Q: A glycine in the target's site offers its bare backbone to an aspartate of the binder. The target is an iron-containing alcohol dehydrogenase from Weissella cibaria, possibly just one domain: ALQAIKLIFDNLETSYKYDPAHPSKEGQEARSKMHYASTLAGMSFANAFLGINHALAHKTGGEFGLPHGLAISIAMKHVIKFNAVTGNVKRTPFPRYETYTAQKDYADIARYLGLQGKNDADLVDALLAKIDTLFAGVEVQPSLSANGVSKADFEKSLDTLPDLVYNDQTTPGNPRQPRLEEIRQLLKDQF

The starting design is a 64-residue minibinder: SSEDKLIEFALMLAEILSDIFGGSSEEPFQEFLEELAEKIEENGGITAEEAMEILEKFIKALKQ

Modelled complex:
């Protein structure tokens, strides 16, 4: 699957070479290729969606033997909710997070999809509902417990998983800096 | 841009589902990627409606 995605990224870069709206091929082709490759690499935006989501999924997947994509799907809504705040947010100090825009970014996706909401927070809720509907349509179970993780195993894991998530390589990439107690709550929300 | 964010969102969801369903999703996932690439190549981009139609076709194929 990962190699197929790499092939698509390569082919999508080639597709930009045939932009009929721009008569200068060589200059426009180079800019389009660079812009499209940067976008399709998806690292900045996908990491904003997957920020601490990846860290949570890696540790729960390892602890409970869940496929990585399933663990990501279980954590996703809780991470989006955690990130989709406004006001005095403790943001990660990396330059790309200089202005905190996570809620707006999620709401913009919802707007582009034509979802309805009175404000950005309502649009984020609509986006989450859309995601839930898509996963439910293929019977993806939305929680650790629904995927067979026992309460006893889950409660025991809280002795170690919050620290492991806090120290995961990908946690510093999350747009909002999580405190250890917030990580514990994110884990609890997934059960 | 909003279009770029939607493409990344659709790819992210499709990849998650492909990983969950494993080998049974391999052919549907390949078709998803090819159709998305073809649409973008033909039109120089993709609309939200087109991207969601392609994603929902993939999801429907997973149910079979």
């Amino acid at each position: 699957a990962l190699q197929a995605i790499k092939l698509i990224f390569d082919n999508l870069e080639t597709s930009y070479k045939y932009d009929p709206a721009h008569p200068s091929k060589e200059g426009q082709e180079a800019r389009s290729k660079m812009h499209y490759a940067s976008t399709l690499a998806g690292m900045s935006f996908a990491n904003a969606f997957l920020g601490i989501n990846h860290a949570l999924a890696h540790k729960t997947g390892g602890e409970f033997g869940l496929p990585h994509g399933l663990a990501i799907s279980i954590a996703m809504k809780h991470v989006i909710k955690f990130n989709a705040v406004t006001g005095n947010v403790k943001r990660t100090p990396f330059p790309r997070y200089e202005t905190y825009t996570a809620q707006k970014d999620y709401a913009d996706i919802a707007r582009y999809l034509g979802l309805q909401g009175k404000n950005d927070a309502d649009l984020v809720d609509a986006l989450l509902a859309k995601i839930d509907t898509l996963f439910a349509g293929v019977e993806v179970q939305p929680s650790l417990s629904a995927n067979g993780v026992s309460k006893a195993d889950f409660e025991k894991s809280l002795d170690t998983l919050p620290d492991l998530v806090y120290n995961d390589q990908t946690t510093p990439g999350n747009p909002r800096q999580p405190r250890l107690e917030e990580i514990r709550q994110l884990l609890k929300d997934q059960f | 841009s909003s279009e770029d964010k939607l493409i990344e969102f659709a790819l992210m969801l499709a990849e998650i589902l492909s990983d969950i369903f494993g080998g049974s999703s391999e052919e549907p996932f390949q078709e998803f990627l090819e159709e998305l690439a073809e649409k973008i190549e033909e039109n120089g981009g993709i609309t939200a409606e087109e991207a969601m139609e392609i994603l929902e076709k993939f999801i429907k194929a997973l149910k079979q």

How do they meet?

A: That glycine is target G69, hydrogen-bonded to binder D19. The binder's first helix also lays hydrophobic side chains against target F49, L50 and F135. All structures and outcomes here come from computation, not experiment.

Q: Each trial edits the template, the best binder so far, and the contact partners I name are the target's. First is G23E/A37K, in helix 2. G23 has no lasting contact, and A37 touches L12. Would this make binding worse or better?

A: Better, by prediction, so it becomes the template. The pose shifts and K37 lies against target F9, while E23 finds no partner. The longer lysine may help, but neither edit is isolated.

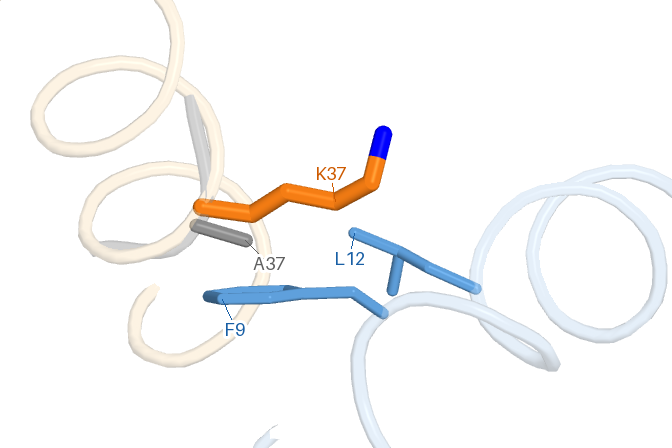
A37K near target F9 and L12, with the old binder overlaid on the new pose, the old side chain gray, the new orange and the target's residues blue. Here and below, any dashes link polar atoms that lie close in one sampled model; a bond that most other predictions lack is treated as absent in the text.

Q: D19 hydrogen-bonds to the backbone of H68 and G69, and K63, in helix 3, to that of G137. Is D19N/K63Y harmful or helpful?

A: Very harmful, as modelled. The variant cannot be placed reliably, so contacts offer no explanation.

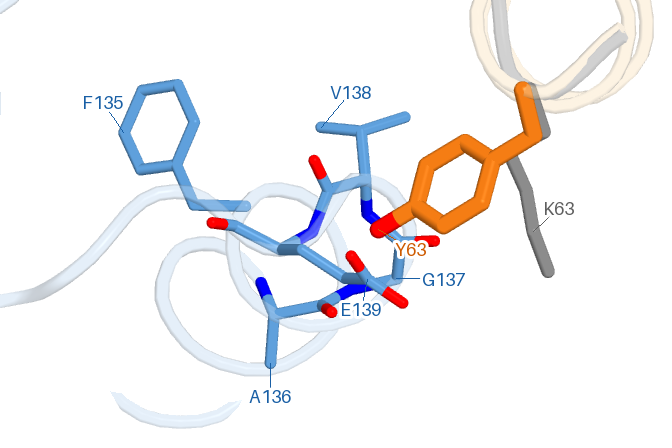
K63Y overlaid on the earlier pose, near target G137 and V138.

Q: In helix 1, D4 grazes I5 and L17 rests on F135; in helix 3, A48 grazes Y112. Where does D4K/L17T/A48V stand?

A: Level with the template in predicted binding, and not kept. In a different pose, K4 meets target F49, T17 brushes target L12, and V48 has no stable contact. New contacts may offset lost ones.

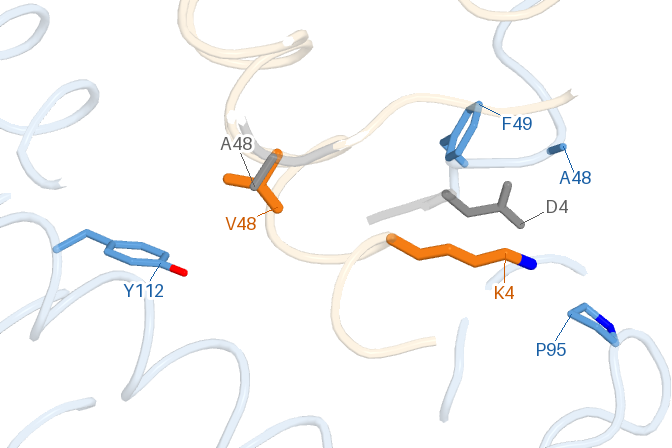
D4K and A48V with target F49 and Y112, the old binder overlaid on the new pose.

Q: Along helix 1, E8 touches A1 and F45, E15 hydrogen-bonds to the T39 backbone, and I16 sits against G69, I72 and F135. What's the outcome of E8I/E15N/I16F?

A: A predicted reduction in binding. I8 keeps target F45, N15 loses the hydrogen bond, and F16 meets target I72 and M76. The ring may fit poorly where isoleucine sat.

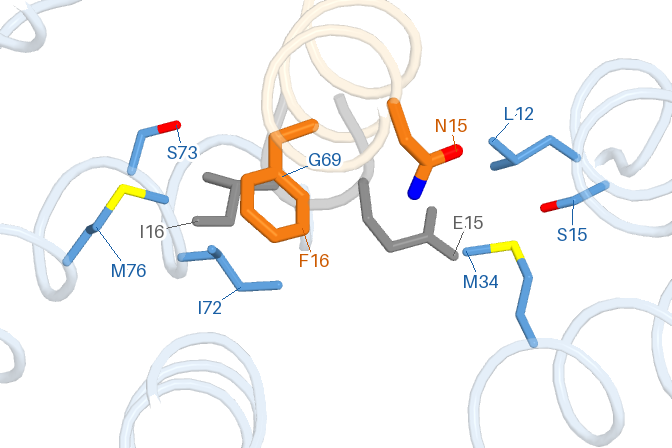
I16F and E15N with target L12, G69, I72 and M76.

Q: F21, in helix 1, leans on V138, and K37 on target F9. Is F21H/K37E a stronger binder, a weaker one, or no change?

A: A weaker binder, as computed. H21 keeps its contact, but E37 sits near target D10 and E13, suggesting repulsion between negative charges.

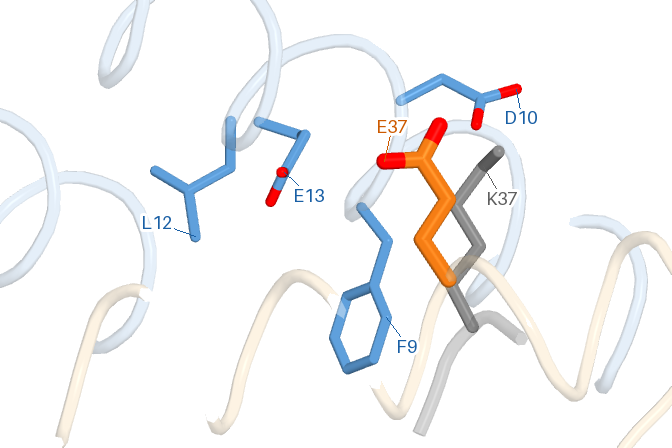
K37E with target F9, D10 and E13.

Q: M12, in helix 1, nestles among F45, A46, F49 and L50, E15 bonds to T39, and K37 touches target F9. Would you call M12N/E15Q/K37D stronger or weaker?

A: Much weaker, by prediction. On the target, N12 retains only F45, Q15 touches S38, and D37 stays on F9. A short polar residue probably covers methionine's hydrophobic patch badly, though the other edits may contribute.

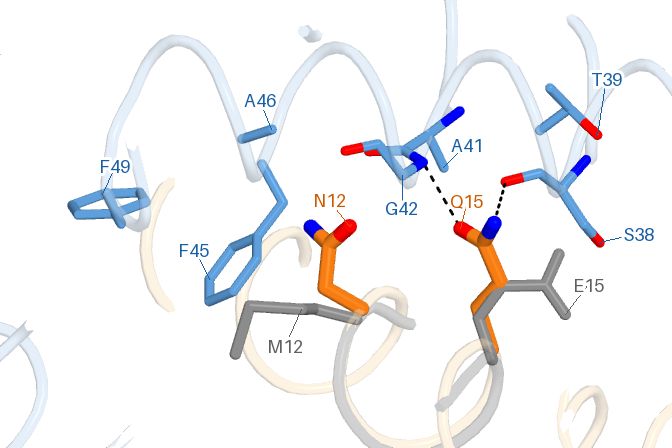
M12N and E15Q with target S38, T39, F45 and F49.

Q: E8 touches A1 and F45, I16 meets G69, I72 and F135, and E56, in helix 3, forms a salt bridge with K130. Would E8N/I16Q/E56T bind worse or better?

A: Far worse, as modelled. N8 only skims target F45, Q16 keeps just target I72, and the salt bridge disappears. Lost packing and lost charge pairing could both matter.

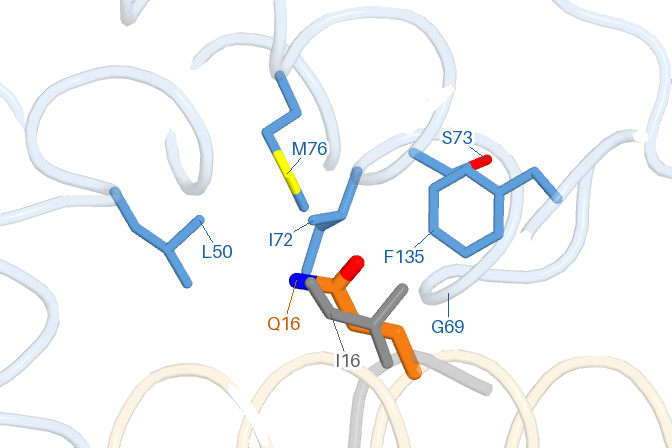
I16Q with target G69, I72 and F135.

Q: L33, in helix 2, contacts M34, and L62, in helix 3, brushes V138. Does L33F/L62Y harm or help?

A: It is predicted to harm the complex greatly. The rings may be too bulky, but there is no dependable pose to show it.

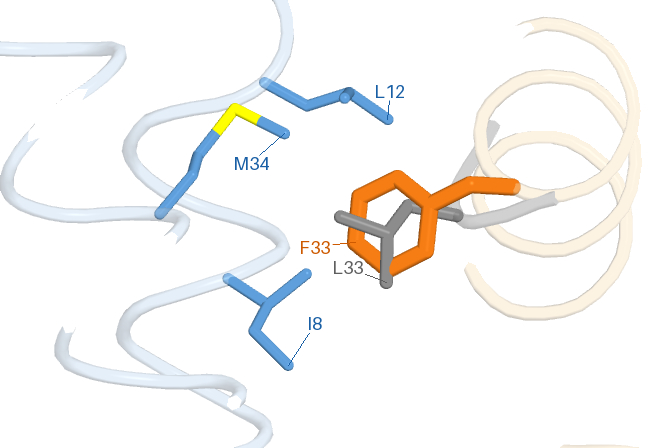
L33F overlaid on the earlier pose, near target I8, L12 and M34.

Q: D19 holds the H68 and G69 backbone, while E34, in helix 2, touches L12 and Y16. Where does D19E/E34D fall?

A: About level in predicted binding, so the template stays. E19 keeps the bond to target G69 but not H68, and D34 lies near the like-charged target E13. The contacts don't explain why this costs so little.

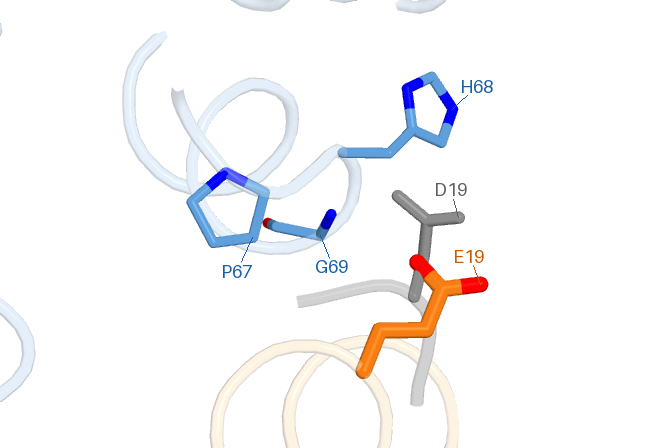
D19E with target P67, H68 and G69.

Q: In helix 1, D4 grazes I5, K5 lies against I109 and Y112, and E15 bonds to T39. What comes of D4E/K5R/E15I?

A: A predicted improvement, and the new template. On the target, E4 reaches A1 and I5, R5 keeps Y112, and I15 settles against Y36 and L40. Hydrophobic packing may outweigh the lost hydrogen bond, though the credit cannot be divided.

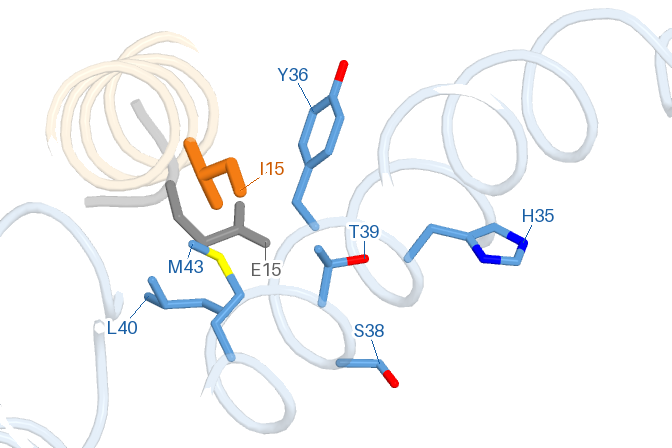
E15I with target Y36, T39 and L40.

Q: L11, in helix 1, touches target F9, and F29, in helix 2, touches Y36. How would you sort L11I/F29L: stronger, weaker or unchanged?

A: Weaker, as computed. I11 meets target M43 instead, and L29 loses regular contact. Giving up packing against these aromatic rings is a plausible cause.

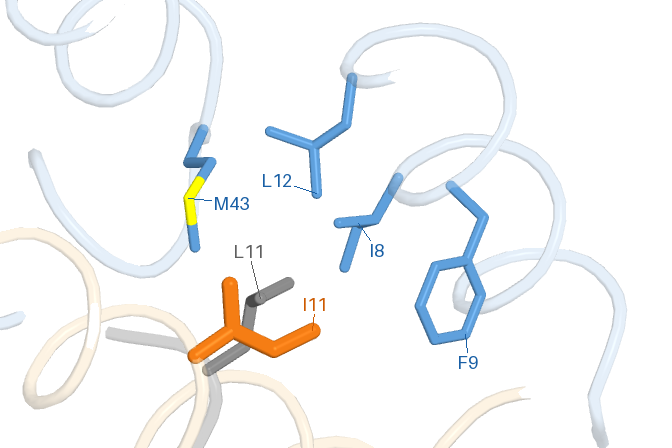
L11I with target F9 and M43.

Q: With I16 against G69, I72 and F135, and F29 against Y36, would I16V/F29W be stronger or weaker?

A: Far weaker, by prediction. The pose shifts, V16 loses target I72, and W29 meets target L12 and Y16. Valine may underfill its space while tryptophan displaces the binder.

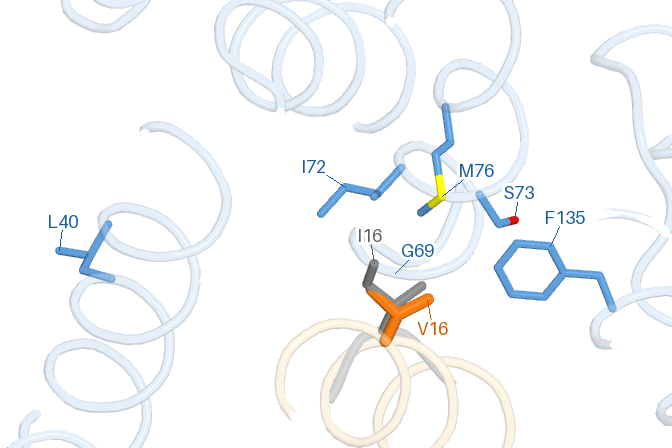
I16V with target G69, I72 and F135.

Q: E3, in helix 1, has no regular partner, and E41, in a loop, just reaches K6. Would E3D/E41P make binding worse or better?

A: Better, as modelled, and it becomes the template. P41 rests on target L2, and binder E42 gains a salt bridge with target K6. Proline may steady the loop, although its effect isn't separated from that of E3D.

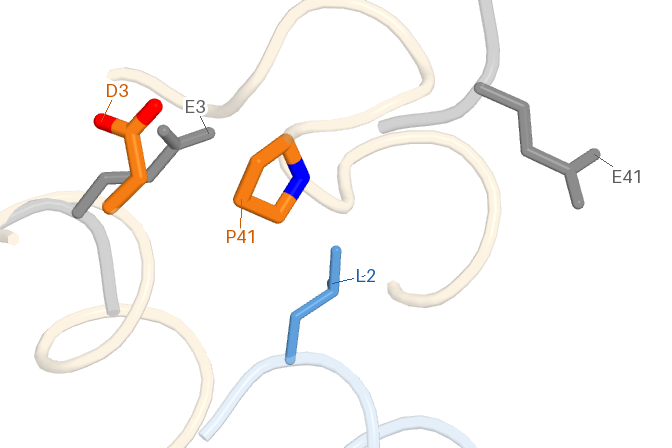
E41P and E3D with target L2, the old binder overlaid on the new pose.

Q: L6, in helix 1, covers Y112 and L113, I7 brushes I5 and target F9, and D19 touches Y36 besides bonding to H68 and G69. Is L6A/I7V/D19E harmful or helpful?

A: Harmful, by prediction. On the target, A6 scarcely reaches L113, V7 touches I5, and E19 loses the H68 bond. Since D19E is tolerated alongside E34D, shrinking L6 is a reasonable suspect.

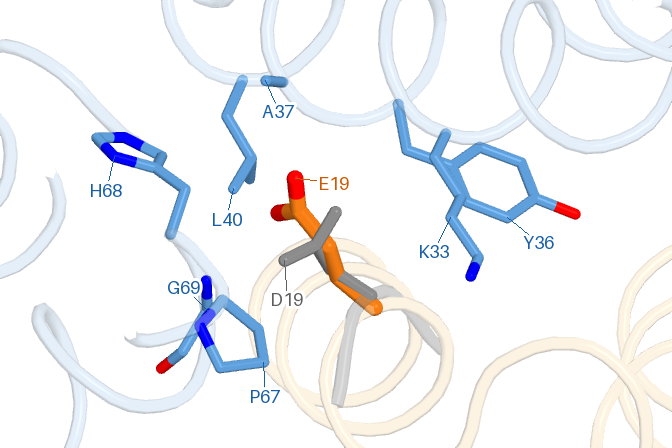
D19E with target Y36, H68 and G69.

Q: D19 has those same partners, while in helix 3, L55 skims L134 and I59 contacts L134 and V138. Where does D19E/L55F/I59V stand?

A: Far behind the template in predicted binding. E19 loses the backbone bonds, and although F55 and V59 touch target L134, V59 misses target V138. Repacking helix 3 may unsettle the wider interface.

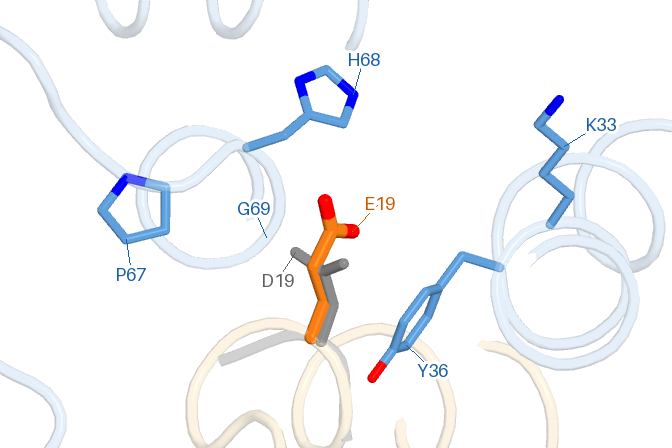
D19E beside target Y36, P67, H68 and G69.

Q: I20, in helix 1, fits against G69, L70 and V140, while I7 brushes I5 and target F9, and L62 grazes V138. What's the outcome of I7K/I20W/L62N?

A: A large predicted reduction in binding. No trustworthy pose emerges, so crowding by tryptophan and the loss of two hydrophobic side chains are only guesses at the cause.

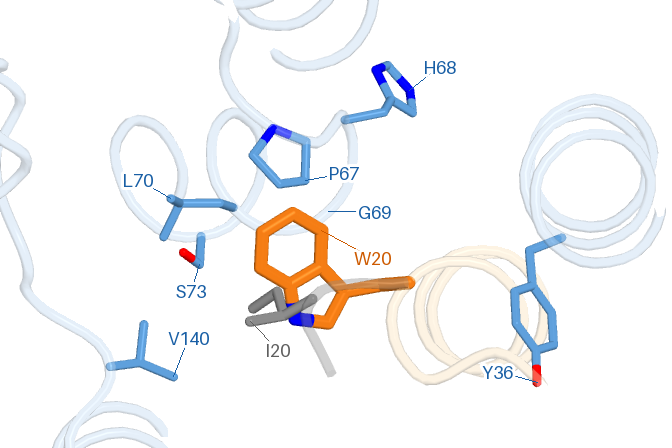
I20W overlaid on the earlier pose, near target G69, L70 and V140.

Q: E8 touches I5 and F45, D19 bonds to H68 and G69, and loop residue E42 pairs with K6. Which bin takes E8D/D19E/E42L: stronger, weaker or no change?

A: Much weaker, as computed. D8 trades target I5 for A1, E19 bonds only to target G69, and L42 has no stable partner. Binder E4 also loses its contacts, so a looser hold on the target's N-terminal end may be responsible.

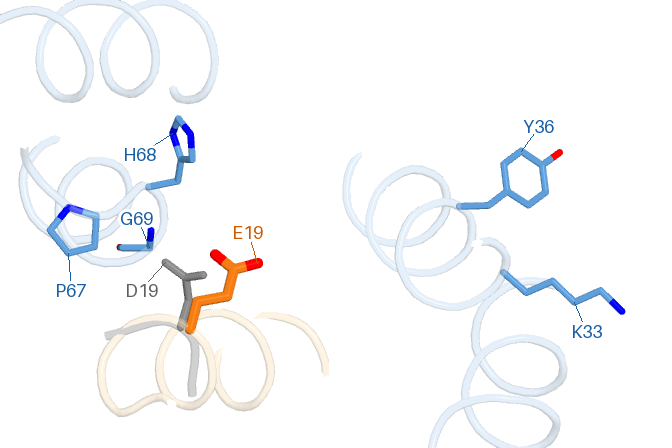
D19E near target K33, Y36, H68 and G69.

Q: L11 lies against target F9 and M43, and F21 against V138. Would L11M/F21M give a stronger or weaker binder?

A: Weaker, by prediction. M11 adds target I8, but M21 hardly reaches target V138, which binder I59 and K63 also lose. Uncovering that valine may outweigh the gain.

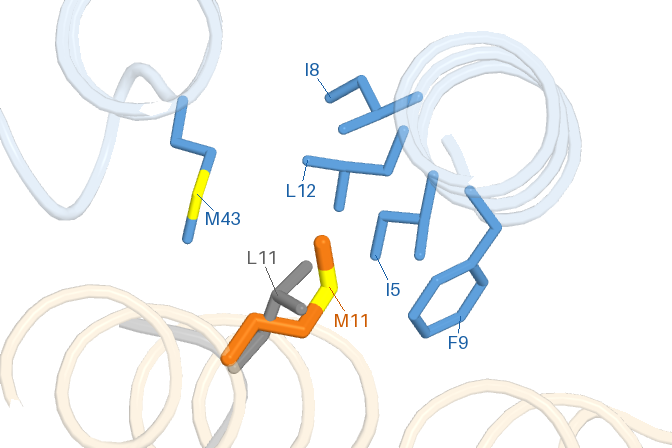
L11M with target I8, F9 and M43.

Q: Which design is best overall?

A: The template carrying E3D/D4E/K5R/E15I/G23E/A37K/E41P. It has a confidently modelled interface and is predicted to bind far better than the starting design: SSDERLIEFALMLAIILSDIFGESSEEPFQEFLEELKEKIPENGGITAEEAMEILEKFIKALKQ

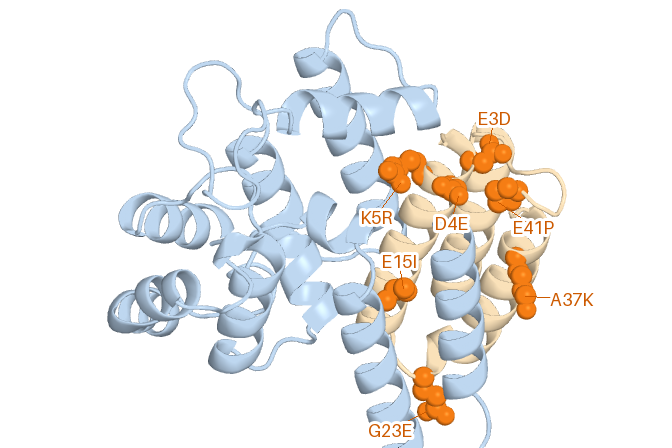
The whole final complex, target pale blue and binder pale orange, with side chains that differ from the start as orange spheres.

Q: What does this target want from a binder?

A: The predictions favor a hydrophobic face on helix 1: binder L6 on target Y112 and L113, binder F9 and M12 on target F45 and F49, I15 on target Y36 and L40, I16 on target I72, and I20 on target L70 and V140. Binder F21 and I59 cover target V138, and the ring of F29 meets target Y36.

Around that face, they favor matched polar partners: D19 on the backbone of target H68 and G69, a positive K37 beside target D10 and E13, and acidic E42 and E56 opposite target K6 and K130.

The edits come in groups, so advice on any one position is an inference. Still, the predictions argue against shrinking binder L6, making M12 polar, changing the size or polarity of I16, putting bulky rings at 20 or 33, and placing a negative charge at 37.